# Designing a nanobody against a DksA C4-type domain-containing protein: an annotated walk-through

The target is a DksA C4-type domain-containing protein from unclassified Pedobacter.

Target sequence: MQNLTIQELFDNFERLNKEVDVIEKEISEIEFDDHSTKEFITADQAEQYLQDAAAFELRQNELEKLKQQVIEVADILSDKLCRVNTKVKLIDKDDNCEVLVYCSEGSIIVEDCKSEEKEIIVE

Starting nanobody, numbered sequentially from its first residue: QVQLVESGGGLVQAGGSLRLSCAASGFRISYIEMYWYRQAPGKEREWVAAINLIRFRTEYADSVKGRFTISRDNAKNTVYLQMNSLKPEDTAVYYCYVELEEEYWGQGTQVTVSA

Every structure and every binding effect described here was computed, not measured.

## 1. p.Phe27Asn

The mutation p.Phe27Asn, in CDR1, was predicted to impair binding, so the starting design remained the current lead. Phe27 had only brushed the target's Val110, Glu111 and Asp112. With Asn27 the modelled complex was too uncertain to show what replaced those touches. Asparagine is smaller and polar, but such light contacts do not really explain the drop.

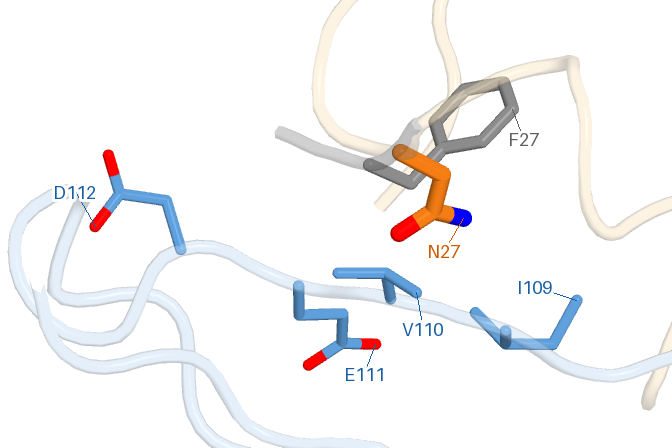
Close-up of p.Phe27Asn, with the old side chain in gray, the new one in orange and the target's Ile109, Val110, Glu111 and Asp112 in blue. Dashes in these pictures mark polar contacts in a single prediction; a bond that most other predictions lack is treated as absent in the text.

## 2. p.Phe56Gln

The variant p.Phe56Gln, in CDR2, scored below the current lead and was dropped. Phe56 had packed against the target's Val20, Lys67, Val70 and Ile71, a largely nonpolar patch on its helices. No reliable placement emerged for Gln56. A likely reason for the loss is that glutamine is polar and cannot offer the broad nonpolar surface of phenylalanine.

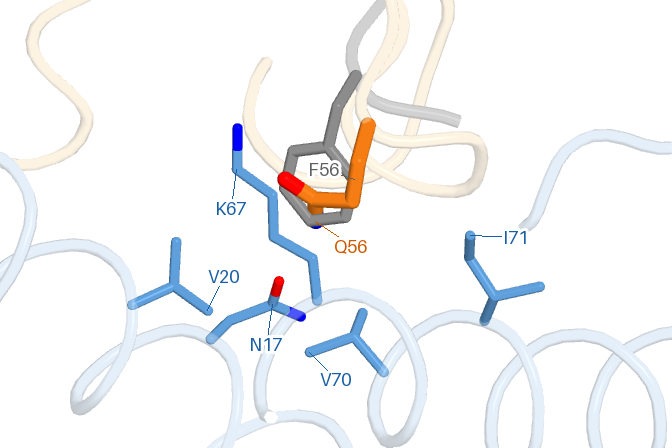
Close-up of p.Phe56Gln with the target's Asn17, Val20, Lys67, Val70 and Ile71.

## 3. p.Gly26Tyr + p.Phe56Lys

This pair, one mutation in CDR1 and one in CDR2, was predicted to impair binding, and neither mutation was kept. Gly26 had formed a backbone-to-backbone hydrogen bond with the target's Asp112, while Phe56 had filled the patch around Val20, Val70 and Ile71. The model could not settle on contacts for either new residue. Lysine would bring a positive charge close to the target's Lys67, which may have contributed, but the pair cannot say how much each mutation cost.

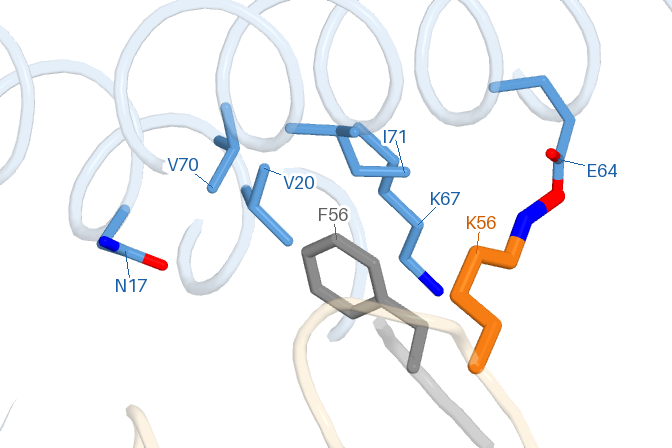
Close-up of p.Phe56Lys with the target's Asn17, Val20, Glu64, Lys67, Val70 and Ile71.

## 4. p.Arg28Asn

Replacing a charged CDR1 residue with a neutral one, p.Arg28Asn scored below the current lead, which stayed unchanged. Arg28 had formed salt bridges with three acidic target residues, Glu14, Asp92 and Asp95. It had also packed against Val110 and shared a backbone-to-backbone hydrogen bond with it. The contacts of Asn28 could not be read with confidence. The probable cost was the positive charge, since asparagine cannot form salt bridges.

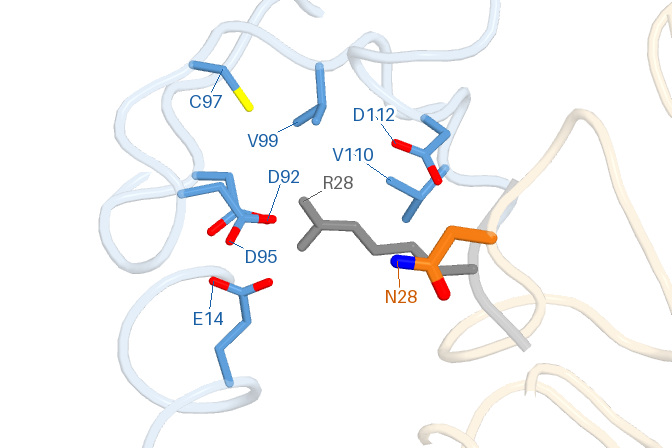
Close-up of p.Arg28Asn with the target's Glu14, Asp92, Asp95, Cys97, Val99, Val110 and Asp112.

## 5. p.Arg28Met + p.Phe56Gln

Predicted binding was impaired by this combination, and the current lead was retained. Two regions changed at once: Arg28, among the target's acidic Glu14, Asp92 and Asp95, and Phe56, on the patch formed by Val20, Lys67, Val70 and Ile71. The model gave no dependable view of Met28 or Gln56. Methionine is long but uncharged, so it could not answer those acids. Gln56 had already scored lower by itself, so the result does not isolate the effect of Met28.

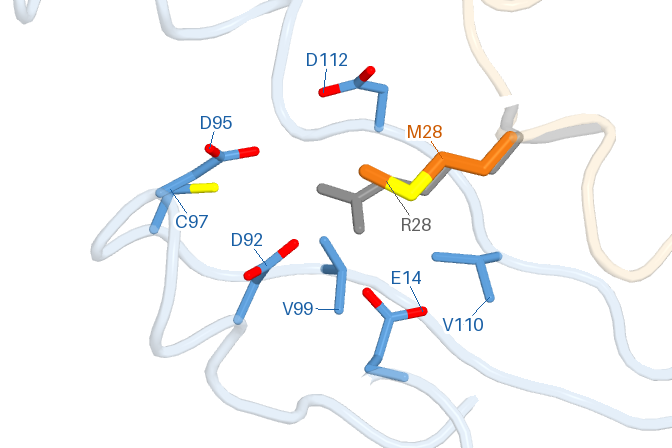
Close-up of p.Arg28Met, with the variant laid onto the earlier design's pose, and the target's Glu14, Asp92, Asp95, Cys97, Val99, Val110 and Asp112.

## 6. p.Arg28Ile

On its own, p.Arg28Ile also scored below the current lead and was not carried forward. Isoleucine could in principle still meet the target's Val110 through nonpolar contact, but it has no charge to pair with Glu14, Asp92 or Asp95. Its actual contacts were left unresolved by the model. Loss of the positive charge is again the simplest inference, and it fits asparagine, methionine and isoleucine alike.

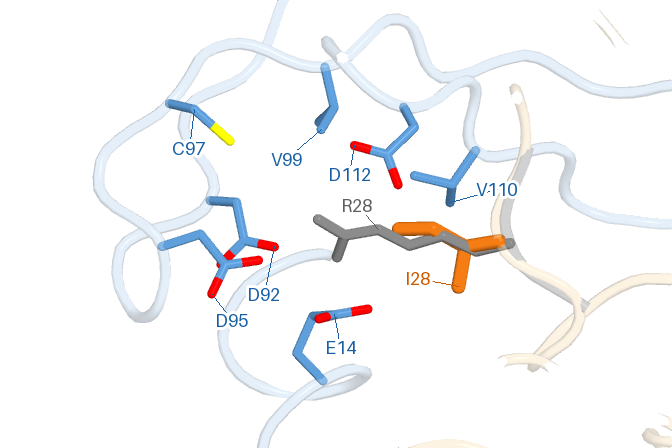
Close-up of p.Arg28Ile, with the variant laid onto the earlier design's pose, and the target's Glu14, Asp92, Asp95, Cys97, Val99, Val110 and Asp112.

## 7. p.Phe27Tyr + p.Phe56Leu

This variant was predicted to bind less well than the current lead, so both phenylalanines stayed. Tyr27 kept an aromatic ring at a position that only grazed the target's Val110, Glu111 and Asp112. Leu56 remained nonpolar but was smaller than the phenylalanine that had covered Val20, Lys67, Val70 and Ile71. Neither new residue could be placed with confidence. The reduced nonpolar surface at position 56 may have mattered, though the pairing leaves that open.

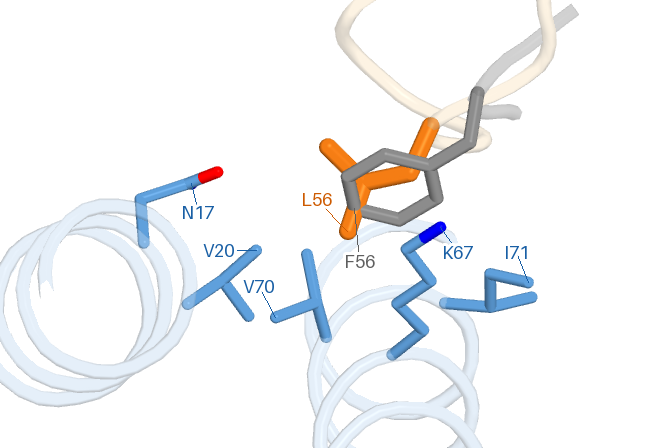
Close-up of p.Phe56Leu with the target's Asn17, Val20, Lys67, Val70 and Ile71.

## 8. p.Phe27Ile + p.Phe56Leu

Here too the score fell below that of the current lead, and neither mutation was adopted. Leu56 was the same substitution as before, now joined by Ile27, which is nonpolar but not aromatic. Once more, the model did not show trustworthy contacts for either residue. The smaller side chain facing the target's Val20, Val70 and Ile71 remains a plausible cause, but Leu56 was never tested without a change at position 27.

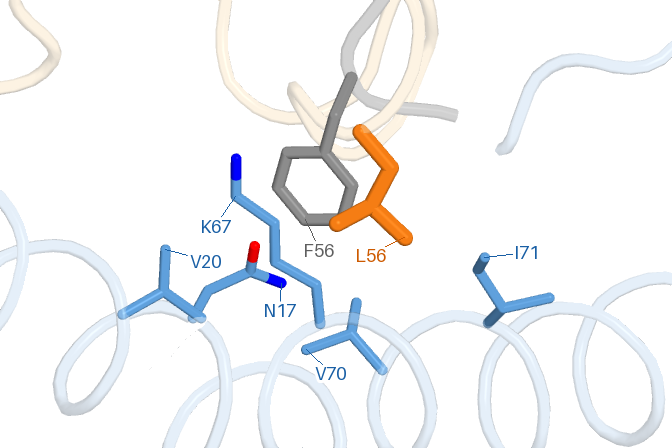
Close-up of p.Phe56Leu, here modelled alongside p.Phe27Ile, with the target's Asn17, Val20, Lys67, Val70 and Ile71.

## 9. p.Tyr31Ile + p.Ile54Lys

Changing CDR1 and CDR2 together in this way was predicted to impair binding, and the current lead held. Tyr31 had packed against the target's Phe13, Glu14, Ile108 and Val110 and hydrogen-bonded to Glu14. Ile54 had packed against Ile108. The new contacts were too uncertain to interpret. Isoleucine removed both the aromatic ring and the hydroxyl at position 31, while lysine put a charge where a nonpolar residue had been; either could have hurt.

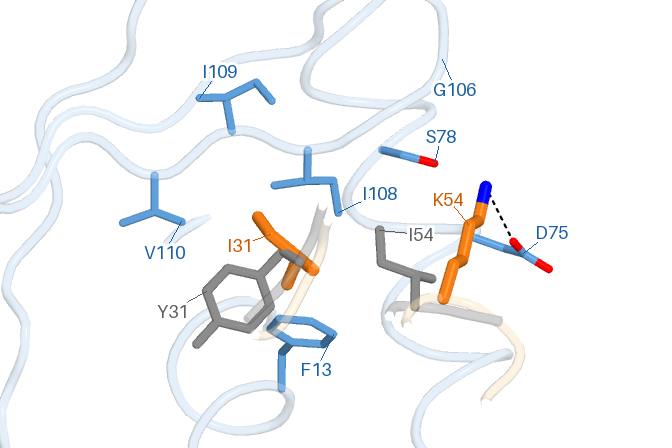
Close-up of p.Tyr31Ile and p.Ile54Lys with the target's Phe13, Asp75, Ser78, Gly106, Ile108, Ile109 and Val110.

## 10. p.Gly26Asp + p.Ile54Val

This pair scored above the current lead, so both mutations were carried forward. Asp26 lightly touched the target's Val110, Glu111 and Asp112, without the backbone hydrogen bond to Asp112 seen for Gly26. Val54, smaller but still nonpolar, gave up the packing against Ile108 for slight contacts with Phe13, Val70, Ile71 and Ala74. Elsewhere, Arg28 gained a salt bridge with the target's Asp112, while Glu101 lost one with Lys87. The extra charge pairing at Arg28 may have helped, but the gain cannot be assigned to either mutation.

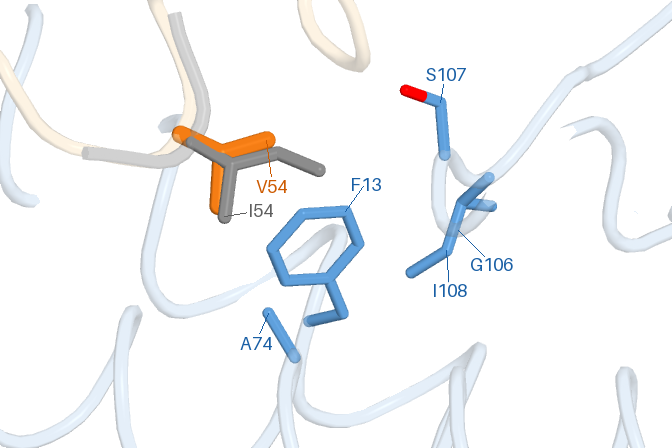
Close-up of p.Ile54Val with the target's Phe13, Ala74, Gly106, Ser107 and Ile108.

## 11. p.Arg57Glu + p.Glu99Arg

Predicted binding improved by a large margin with this pair, which became part of the current lead. In CDR3, Glu99 had sat close to the target's Glu105, negative beside negative. Arg99 instead packed against Glu105 and formed a salt bridge with it. Swapping repulsion for attraction is a likely reason for the gain. Residue 57, in CDR2, had no steady target contact before or after, so the contacts do not show what Glu57 contributed.

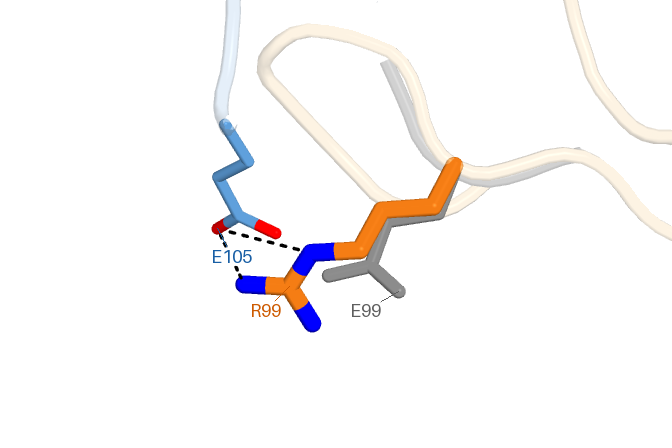
Close-up of p.Glu99Arg with the target's Glu105.

## 12. p.Asp26Ser + p.Ser30Asp

The variant scored below the current lead, leaving Asp26 and Ser30 in place. In the lead's model, Asp26 shared a backbone-to-backbone hydrogen bond with the target's Asp112; Ser26 made only slight contact with Val110, Glu111 and Asp112. Ser30 had lightly touched Phe13 and Asn17, whereas Asp30 came close to Glu14. That meeting of like charges may have been unfavorable. A hydrogen bond from the binder's Asn74 to the target's Asp21 was also lost.

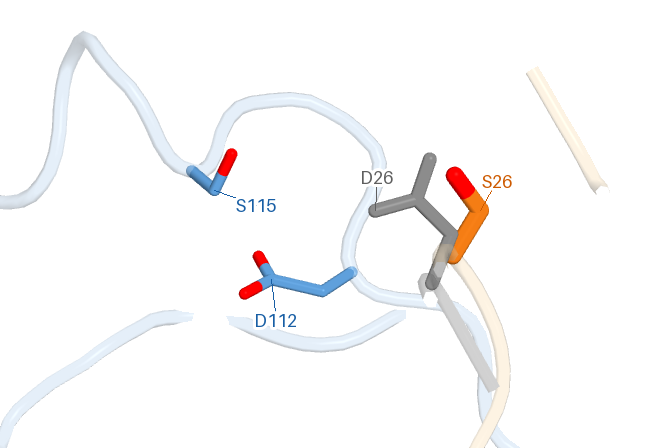
Close-up of p.Asp26Ser with the target's Asp112 and Ser115.

## 13. p.Asp26Glu + p.Phe56Ser

This combination was predicted to impair binding severely, and it was rejected. Glu26 kept the backbone hydrogen bond with the target's Asp112. Ser56, however, gave up the packing against Val20, Lys67 and Val70 and hydrogen-bonded to Glu24 instead. Tyr31 gained packing against Asn17 but lost it against Phe10 and Ile108; Ile32 gained Ile109, and Val54 lost Phe13. Serine's small, polar side chain probably could not replace phenylalanine's nonpolar bulk, although the two mutations were not separated.

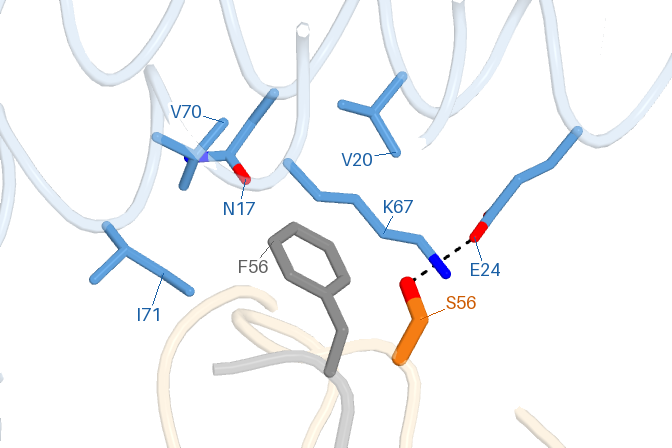
Close-up of p.Phe56Ser with the target's Asn17, Val20, Glu24, Lys67, Val70 and Ile71.

## 14. p.Ser30Phe + p.Ile32Pro

Both mutations fell in CDR1, and together they scored far below the current lead, which was kept. Locally, there was new packing: Phe30 against the target's Val110 and Pro32 against Ile109. Farther away, Tyr31 no longer packed against Phe10, Phe56 lost Val20, and the salt bridge from Arg72 to Glu24 disappeared. Those losses may outweigh the local gains, but the model does not reveal which mutation caused them.

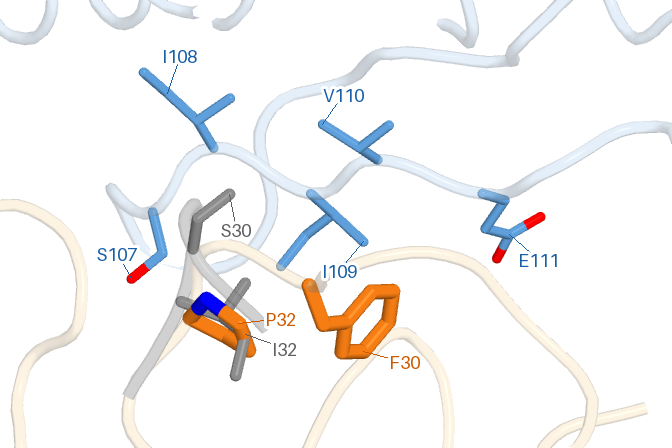
Close-up of p.Ser30Phe and p.Ile32Pro, with the old binder laid onto the new pose, and the target's Ser107, Ile108, Ile109, Val110 and Glu111.

## 15. p.Arg55Tyr + p.Glu101Gln

Predicted binding was impaired, so Arg55 and Glu101 were retained. In CDR2, Arg55 had formed a salt bridge with the target's Asp75; Tyr55 packed against Ile71 instead. In CDR3, Gln101 kept the packing against Tyr102 and removed a negative charge from the neighborhood of Glu111. Val54 also lost its packing against Phe13. The missing charge pair with Asp75 is a reasonable explanation, though not an isolated one.

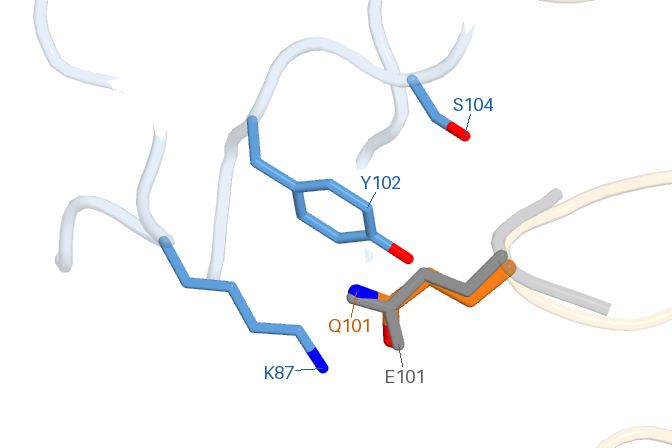
Close-up of p.Glu101Gln with the target's Lys87, Tyr102 and Ser104.

## 16. p.Asp26Gly + p.Tyr31Phe

This variant scored level with the current lead, and its mutations were not carried forward. Gly26 lost the backbone hydrogen bond with the target's Asp112, keeping only slight contacts nearby. Phe31 lost the hydrogen bond to Glu14 but still packed against Phe10, Phe13, Ile108 and Val110, and added Leu77. The hydrogen bond from Asn74 to Asp21 was lost as well. The retained aromatic ring may have helped to offset the missing polar contacts.

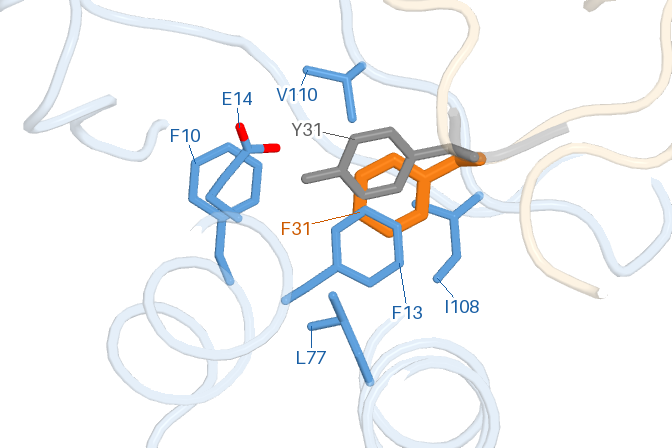
Close-up of p.Tyr31Phe with the target's Phe10, Phe13, Glu14, Leu77, Ile108 and Val110.

## 17. p.Ile32Val

The single CDR1 mutation p.Ile32Val was predicted to improve binding, and it entered the current lead. Ile32 had lightly touched the target's Ser107, Ile108 and Ile109; Val32 touched only Ile108, again lightly. Val54 meanwhile lost its packing against Phe13. Valine is slightly smaller and still nonpolar, but the contacts, which became fewer, do not explain the gain.

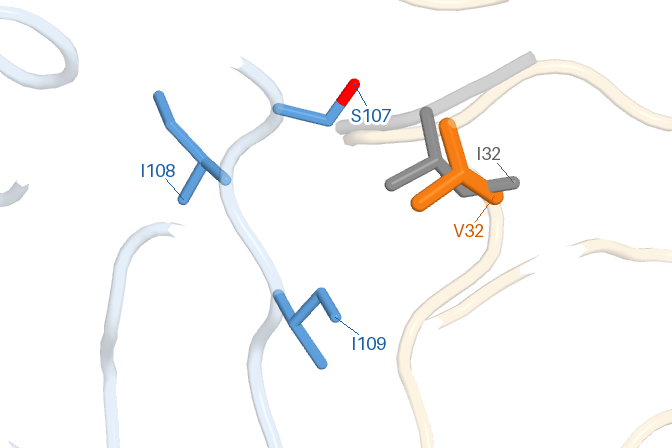
Close-up of p.Ile32Val with the target's Ser107, Ile108 and Ile109.

## The best design

The best design overall was the variant completed by p.Ile32Val. It also carried p.Gly26Asp, p.Ile54Val, p.Arg57Glu and p.Glu99Arg, and it was predicted to bind far better than the starting nanobody.

Final nanobody sequence: QVQLVESGGGLVQAGGSLRLSCAASDFRISYVEMYWYRQAPGKEREWVAAINLVRFETEYADSVKGRFTISRDNAKNTVYLQMNSLKPEDTAVYYCYVRLEEEYWGQGTQVTVSA

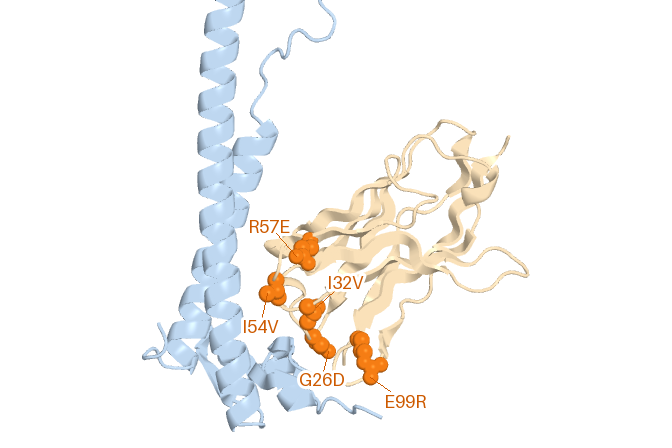
The whole final complex, with the target in pale blue, the binder in pale orange and the side chains that differ from the start as orange spheres.

## What this target wants from a binder

The predictions favor positive charge opposite the target's acidic residues. Arg28 is the clearest case: it faces Glu14, Asp92, Asp95 and Asp112, and neutral replacements scored lower, twice as single mutations. Arg99 suits Glu105, where an acidic residue is best avoided, although its large gain came alongside p.Arg57Glu. Arg55 appears useful against Asp75, but was tested only in a pair. Arg72, which pairs with Asp21 and Glu24, was never varied.

At position 56, they favor a large, nonpolar aromatic side chain against Val20, Lys67, Val70 and Ile71. Glutamine lowered the score by itself; lysine, leucine and serine did so in pairs. Position 31 seems to want an aromatic ring near Phe10, Phe13, Ile108 and Val110. Phenylalanine held level there and isoleucine did not, though both were tested with other mutations.

Small nonpolar residues look suitable at two other positions. Valine at 32 improved the prediction by itself, and valine at 54 was part of an improved pair, while lysine at 54 appeared in a weaker one. Leu100, packed against Ile109, was not tested.

Position 26 remains unsettled: aspartate arrived in a winning pair, yet returning to glycine alongside p.Tyr31Phe changed little. Finally, the predictions advise caution with a negative charge at position 30, near Glu14, and with proline at 32, though neither was tested alone.